Student: The target is an XkdX family protein from Fructobacillus: MDKKYYWKNKRTDNEGKSIYLLKSPFGYISQDSIWQKFSDMSDSVTAFTEEEVIKWGYNPENYVKKEVEND

The starting antibody Fv, numbered sequentially along its heavy (HC) and light (LC) chains, is: VH: QVQLVQSGAEVKKPGSSVKVSCKASGYTFTNDVVNWVRQAPGQGLEYLGIIIVNIDFTNYNEKFKGRVTITADKSTSTAYMELSSLRSEDTAVYYCARQEFASSVSEVTSLVWGQGTMVTVSS VL: DVVMTQSPLSLPVTLGQPASISCRSSQSHLNPLISTLLYWFQQRPGQSPRRLIYQVSNRDSGVPDRFSGSGSGTDFTLKISRVEAEDVGVYYCMQPHGFLWTFGQGTKLEIK

The two are predicted to dock like this:
């Protein structure tokens, strides 16, 4: 499975903000509430394969997969 | 060999702002990540926040949210940290620490520190 | 909020003797892979910090093999097998959480 998606948590944070899977500067997948526009972020930080997501201990069923824009 | 040079020491009055710079030379960062850390006299290290330069993504320690702004100028390889509404307890040495964004946990990227900038807040 | 707790905060050691510094993370629910992202920093007197150990147990470039790190879960240890005069300074553990760093309080190592 080589296709990459954006991964939006089905739940929001305590302030109602969207939570996404994001690449940490230390090279692992983390999640955080985005306080700036998602479209301003690079795909290299925001897009992952399902295999990568599972590897880092996230359950794909907790997330909505979103197609990467501009195929 | 990369060198990070920070701006010189500053003496500030309470209520004012300070902007510390951190310029990289001798190396061109591809995926520049800049961290800001401070250390009050005789105290430990305290993390302020981060900028991931290529995507202009910032995140801040909640303690400083609303008073700290981290920016970067990619063309000059210079990052900035601005702290507003200064108080005496903001007296500290301010460090930048820069690295390449690691593509995986197995990629160990060098972490380089600036020399520190002393900011003194007093009447 | 994550808290990193170091022990001891002050560590007087005789030259040539071993030293041990403990670090505990308050966060116990991390993915096991992420929980191994524990770092040690050294700050010699008058100097900027430097990374000493990355990912629990790996020595950074130029770090002598008398330094070793170990641990898992929430409990981590930095050991110096034989303390030398150049080892004087403050040692910090750090764990990244998302995009932010959390430091321990620091352990000041001194020669007695």
């Amino acid at each position: 499975m080589d296709k990459k998606y954006y991964w939006k948590n089905k739940r929001t944070d305590n302030e109602g903000k969207s939570i996404y899977l994001l690449k940490s500067p230390f090279g692992y997948i983390s999640q955080d509430s985005i306080w700036q526009k998602f479209s301003d972020m690079s795909d290299s930080v925001t897009a992952f394969t399902e295999e990568e997501v599972i590897k880092w201990g996230y359950n794909p069923e907790n997330y909505v997969k979103k197609e990467v824009e501009n195929d | 060999q990369v060198q990070l040079v920070q701006s010189g020491a500053e003496v500030k009055k309470p209520g004012s702002s300070v902007k510390v710079s951190c310029k990289a030379s001798g190396y061109t960062f591809t995926n520049d990540v800049v961290n800001w850390v401070r250390q009050a006299p005789g105290q430990g290290l305290e993390y302020l926040g981060i900028i991931i330069v290529n995507i202009d993504f910032t995140n801040y320690n909640e303690k400083f949210k609303g008073r700290v702004t981290i920016t970067a100028d990619k063309s000059t390889s210079t990052a900035y940290m601005e702290l507003s509404s200064l108080r005496s307890e903001d007296t500290a040495v301010y460090y930048c620490a820069r690295q390449e964004f690691a593509s995986s946990v197995s990629e160990v990227t060098s972490l380089v520190w600036g020399q520190g900038t002393m900011v003194t807040v007093s009447s | 909020d994550v808290v990193m707790t170091q022990s001891p905060l002050s560590l007087p050691v005789t030259l040539g003797q071993p030293a041990s510094i403990s670090c505990r993370s308050s966060q116990s629910h991390l993915n096991p892979l992420i929980s191994t992202l524990l770092y040690w920093f050294q700050q010699r007197p008058g100097q900027s910090p430097r990374r000493l150990i990355y990912q629990v147990s790996n020595r950074d470039s130029g770090v002598p093999d008398r330094f070793s790190g170990s641990g898992s879960g929430t409990d981590f240890t930095l050991k110096i097998s034989r303390v030398e005069a150049e080892d004087v300074g403050v040692y910090y553990c750090m764990q990244p959480h998302g995009f932010l760093w959390t430091f321990g309080q620091g352990t000041k190592l001194e020669i007695k």

Tutor: Every structure and outcome here is a prediction, not a measurement.

Student: Should I expect aspartate in place of HC Ile55, with tyrosine in place of HC Phe101, to boost binding?

Tutor: Yes, a boost is likely. HC Asp55 trades packing on target Val45 for Met41 and hydrogen bonds to Ser42. HC Tyr101 keeps the ring's contacts with target Lys23, Ser24, Pro25 and Val45, adding a bond to the Lys23 backbone. Either swap may help, and both enter the current lead.

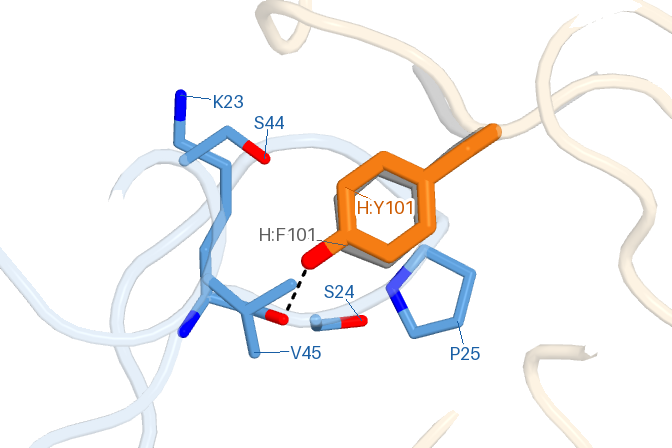
Tyrosine (orange) in place of HC Phe101 (gray), with target Lys23, Ser24, Pro25 and Val45 (blue). Throughout, dashed lines are the polar contacts of just the one model drawn; the text counts only contacts that most of the models share.

Student: Is predicted binding gained or reduced with asparagine in place of HC Ser103 and leucine in place of HC Val105?

Tutor: Neither; it's about the same, so the lead stands. HC residue 103 still bonds to target Lys23 through its own backbone, which may explain the tolerance. Leucine keeps target Trp56 but loses Tyr28.

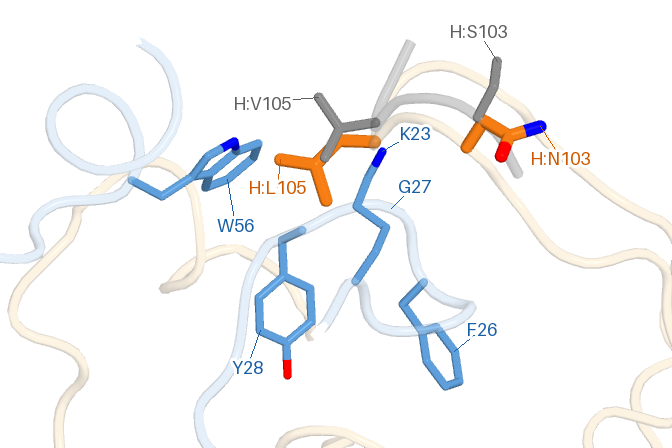
Asparagine and leucine in place of HC Ser103 and Val105, with target Lys23, Tyr28 and Trp56.

Student: Is modelled binding lower or higher with phenylalanine in place of HC Tyr101 and arginine in place of LC Leu37?

Tutor: Far lower, and the antibody docks differently. Phenylalanine cannot bond to the target's Lys23 backbone, and arginine only grazes Tyr28, where leucine packed.

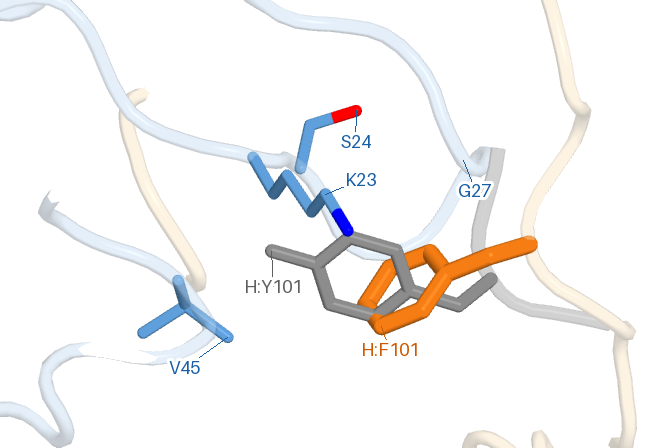
Phenylalanine in place of HC Tyr101, poses overlaid, with target Lys23 and Gly27.

Student: Should a mutant with isoleucine in place of HC Tyr101 and methionine in place of LC Pro96 keep, gain or lose binding?

Tutor: It is likely to lose heavily. The swaps remove the ring against target Pro25 and the proline against Phe26. No reliable arrangement emerges, so the new contacts are unknown.

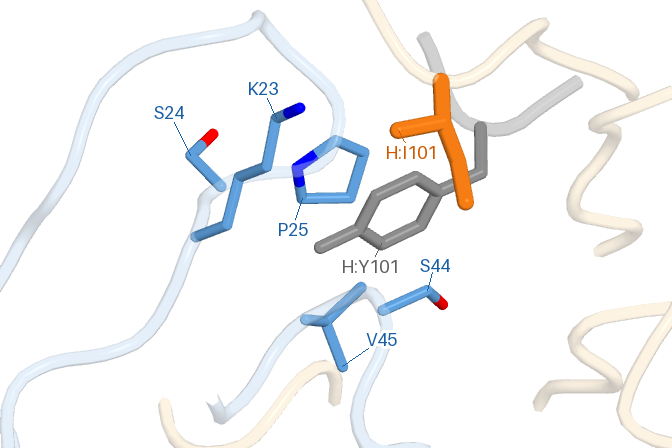
Isoleucine in place of HC Tyr101, with target Lys23, Pro25 and Val45.

Student: Should I expect a boost from lysine in place of HC Asp55 and phenylalanine in place of HC Gln99?

Tutor: No, expect a steep decline. Lysine reverses the charge beside target Ser42, and phenylalanine adds bulk where glutamine hardly reached Pro25. Either could hurt, but the complex is too uncertain to tell.

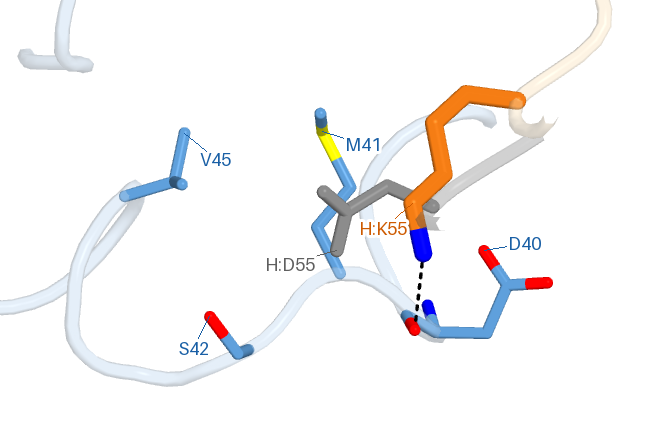
Lysine in place of HC Asp55, with target Met41 and Ser42.

Student: Is computed binding gained or reduced with glutamate in place of both HC Asp55 and LC Gly98?

Tutor: Reduced. HC Glu55 retains the bonds to target Ser42. LC Glu98 loses glycine's backbone bonds to target Ser24 and Tyr28 and approaches Asp32, where like charges probably repel.

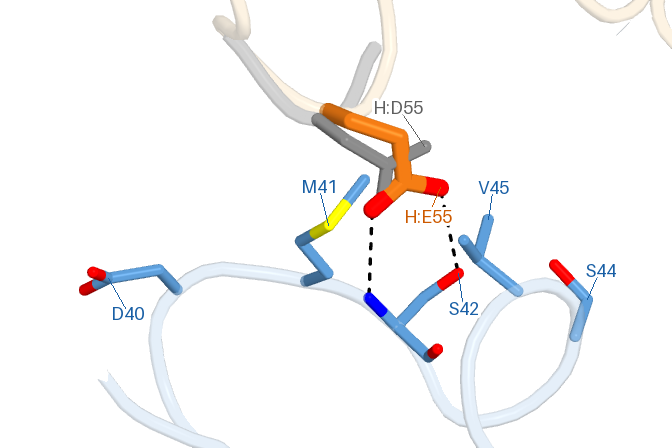
Glutamate in place of HC Asp55, with target Met41, Ser42 and Val45.

Student: Is predicted binding lower or higher with valine in place of HC Tyr101 and glycine in place of LC Leu37?

Tutor: Much lower, in a different pose. Valine meets only target Gly27, abandoning tyrosine's contacts, and glycine has no side chain to cover Tyr28.

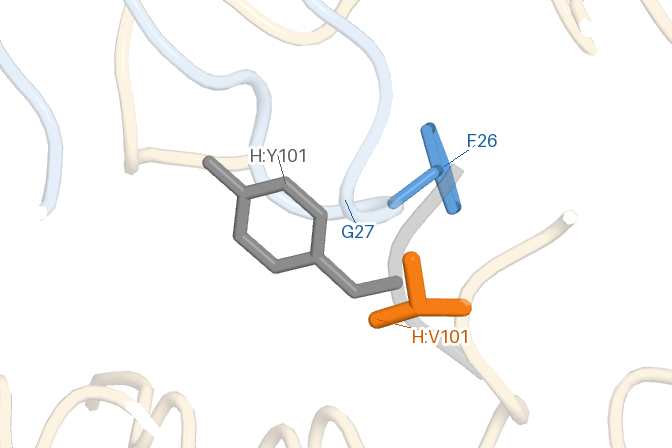
Valine in place of HC Tyr101, poses overlaid, with target Phe26 and Gly27.

Student: Would threonine in place of HC Ala102 and tyrosine in place of LC Pro96 keep, gain or lose binding?

Tutor: A large loss is likely. Both original residues rest against target Phe26, and larger ones may not fit. The antibody repositions, with threonine's backbone bonding to target Lys23 instead of Pro25, and tyrosine lying against Pro25.

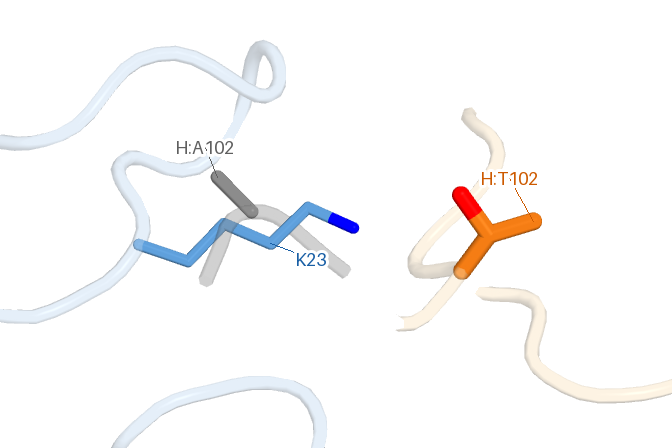
Threonine in place of HC Ala102, poses overlaid, with target Lys23.

Student: Should isoleucine in place of HC Asp55 and leucine in place of LC Asn31 boost binding?

Tutor: No, expect a decline. These nonpolar side chains cannot reproduce the bonds to target Ser42 and the Trp56 backbone. The pose shifts, leaving isoleucine against target Lys37, Phe38 and Met41, and leucine without a consistent partner.

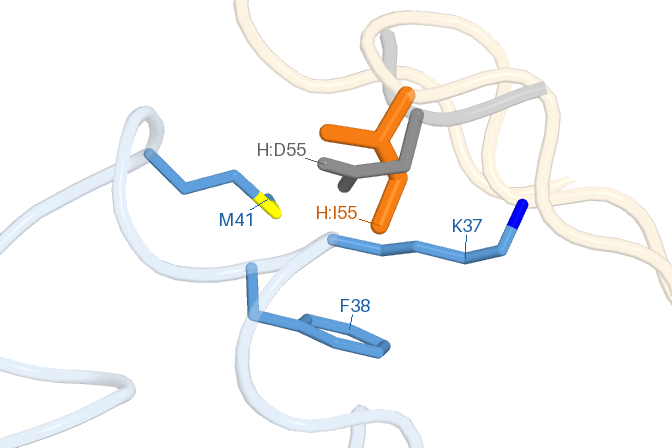
Isoleucine in place of HC Asp55, poses overlaid, with target Lys37, Phe38 and Met41.

Student: Is modelled binding gained or reduced with glutamine in place of both HC Phe57 and LC Tyr39?

Tutor: Greatly reduced. HC Gln57 keeps target Met41 but leaves Leu22 for Trp35 and Lys37, while LC Gln39 loses target Phe26. These hydrophobic patches seem to prefer rings.

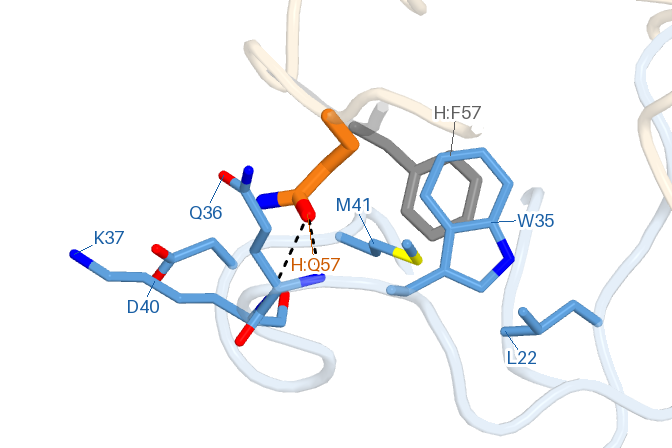
Glutamine in place of HC Phe57, with target Leu22, Trp35, Lys37 and Met41.

Student: Is expected binding lower or higher with aspartate in place of HC Ala102 and valine in place of LC Leu33?

Tutor: Lower. Aspartate forfeits alanine's backbone bond with target Pro25 and its packing against Phe26, perhaps because charge suits that nonpolar spot poorly. The shorter valine reaches target Trp56 but no longer Lys55.

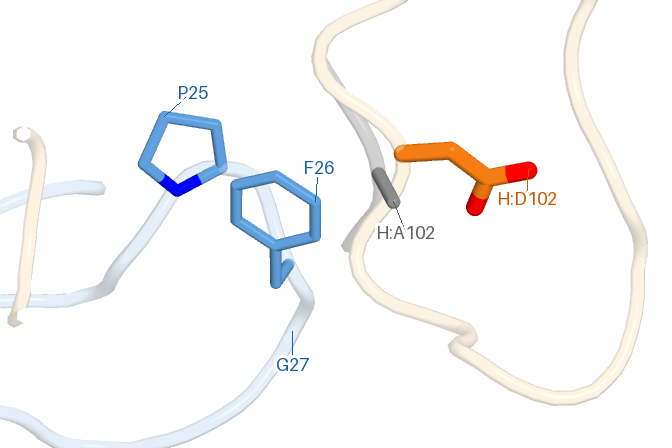
Aspartate in place of HC Ala102, with target Pro25, Phe26 and Gly27.

Student: Would tryptophan in place of HC Tyr101 and leucine in place of LC Asn31 keep, gain or lose binding?

Tutor: This mutant is likely to lose a lot. Tryptophan retains much of the packing but bonds to the target backbone at Ser24 instead of Lys23. Leucine exchanges the bond to target Trp56 for contact with Gly57 and Tyr58, and HC Asp55 loses its bond to the target's Ser42 backbone.

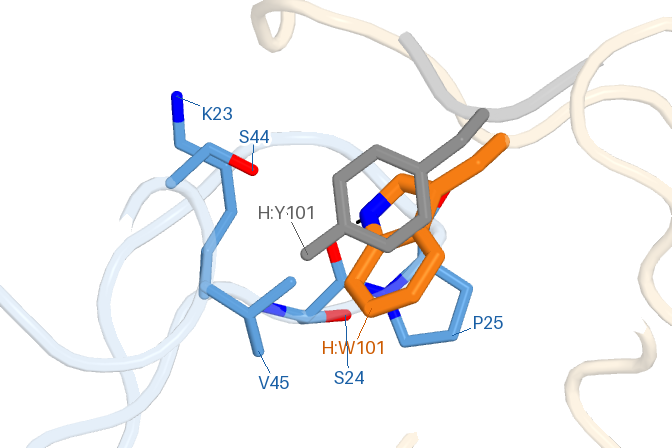
Tryptophan in place of HC Tyr101, with target Lys23, Ser24 and Pro25.

Student: Should I expect a boost from lysine in place of LC Tyr39 and phenylalanine in place of LC His97?

Tutor: No, expect a decline. Lysine gives up tyrosine's packing against target Phe26, while either ring at LC 97 merely brushes target Tyr28. The lost packing is a plausible cause, though not isolated.

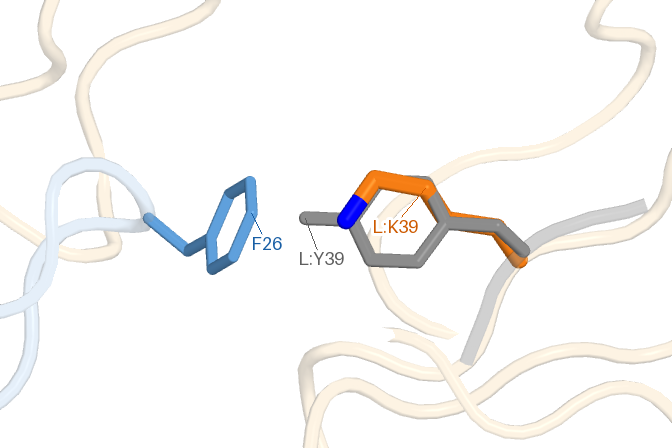
Lysine in place of LC Tyr39, with target Phe26.

Student: Is predicted binding gained or reduced with tyrosine in place of HC Phe57 and glutamate in place of LC Leu33?

Tutor: Gained. Tyrosine preserves packing against target Leu22 and Met41 and adds a hydrogen bond to Asp32. Glutamate stays against target Trp56 and turns the Lys55 contact into a salt bridge. Together these seem to outweigh losses such as LC Asn31's bond to target Trp56, and both join the current lead.

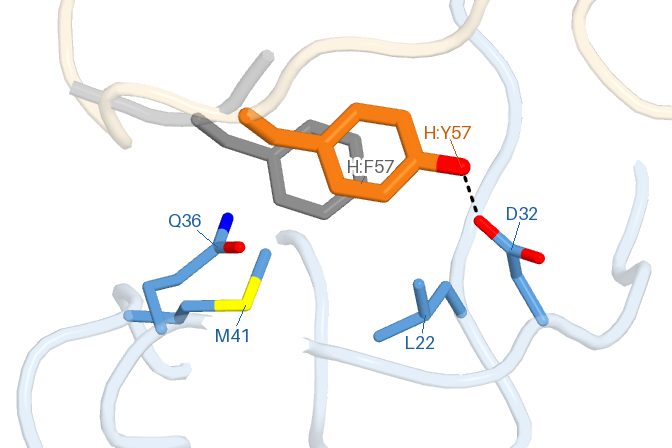
Tyrosine in place of HC Phe57, with target Leu22, Asp32 and Met41.

Student: On this lead, is computed binding lower or higher with glutamate in place of both HC Asp55 and LC Gly98?

Tutor: Far lower. The antibody shifts, and HC Glu55 lies against target Phe38 and Met41 without the Ser42 bonds. LC Glu98 loses the backbone bond to target Tyr28 and finds no lasting replacement.

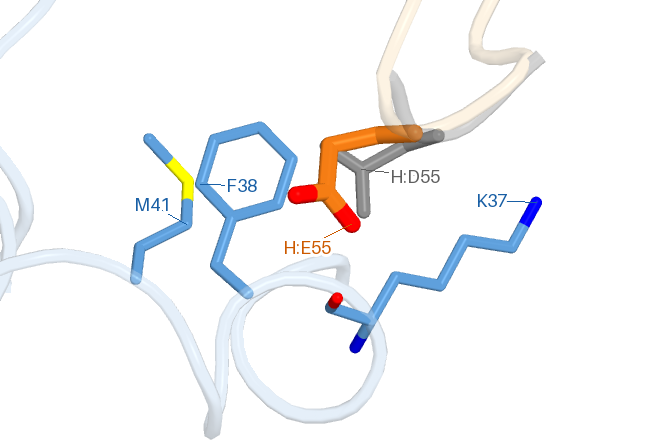
Glutamate in place of HC Asp55, poses overlaid, with target Phe38 and Met41.

Student: Would glutamine in place of HC Ala102 and isoleucine in place of LC Glu33 keep, gain or lose binding?

Tutor: A loss is likely. Glutamine keeps alanine's contacts and adds a bond to the target's Phe26 backbone. Isoleucine still touches target Trp56 but cannot form the Lys55 salt bridge, which may matter more.

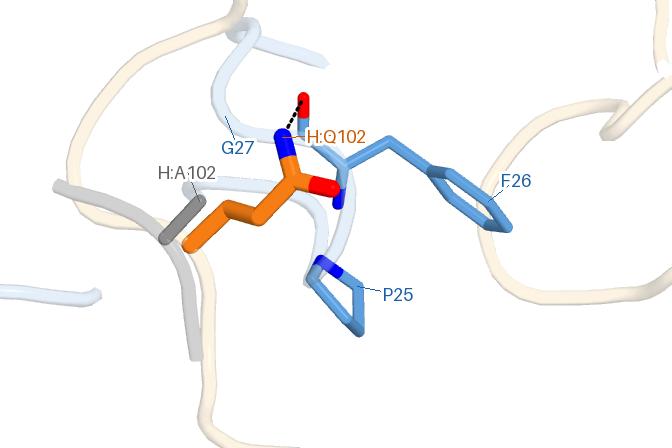
Glutamine in place of HC Ala102, with target Pro25 and Phe26.

Student: Should valine in place of HC Tyr101 and tryptophan in place of LC His97 boost binding?

Tutor: No, expect a sharp decline. Valine lacks the ring and hydroxyl that engaged the target around Lys23, and tryptophan enlarges a residue that scarcely met Tyr28. The placement is too uncertain to assign new contacts.

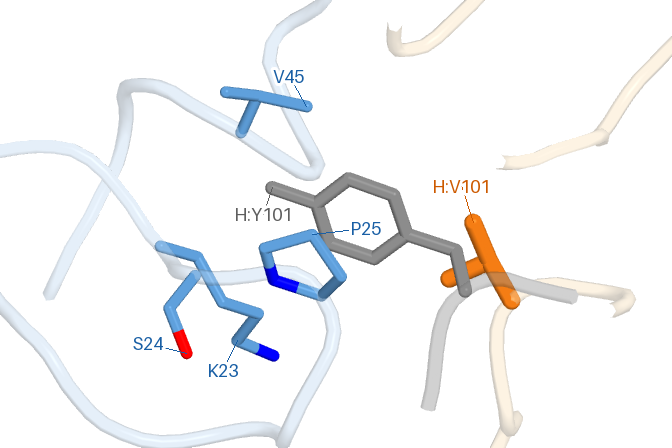
Valine in place of HC Tyr101, overlaid on the lead's pose, with target Lys23, Pro25 and Val45.

Student: Which design is best overall?

Tutor: The one carrying HC Asp55, Tyr57 and Tyr101 with LC Glu33. It is predicted to bind far better than the start, with moderate confidence in its interface: VH: QVQLVQSGAEVKKPGSSVKVSCKASGYTFTNDVVNWVRQAPGQGLEYLGIIIVNDDYTNYNEKFKGRVTITADKSTSTAYMELSSLRSEDTAVYYCARQEYASSVSEVTSLVWGQGTMVTVSS VL: DVVMTQSPLSLPVTLGQPASISCRSSQSHLNPEISTLLYWFQQRPGQSPRRLIYQVSNRDSGVPDRFSGSGSGTDFTLKISRVEAEDVGVYYCMQPHGFLWTFGQGTKLEIK

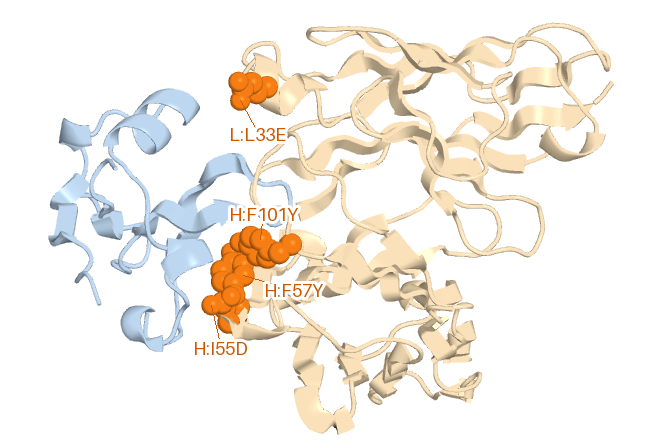
The final complex, target pale blue and antibody pale orange, with swapped side chains as orange spheres.

Student: What does this target want from a binder?

Tutor: The predictions favor hydrophobic cover for target Pro25, Phe26 and Tyr28, supplied by HC Tyr101, a small HC Ala102, and LC Leu37, Tyr39 and Pro96. Around that core they favor matched polar partners: HC Tyr101 for the target's Lys23 backbone, HC Asp55 for target Ser42, HC Tyr57 for target Asp32, and LC Glu33 for target Lys55.

Because the swaps come in pairs, individual preferences remain inferences. Still, the predictions argue against replacing HC Tyr101, removing the rings at HC 57 and LC 39, enlarging LC Pro96, putting leucine at LC 31, or placing acids at HC 102 or LC 98.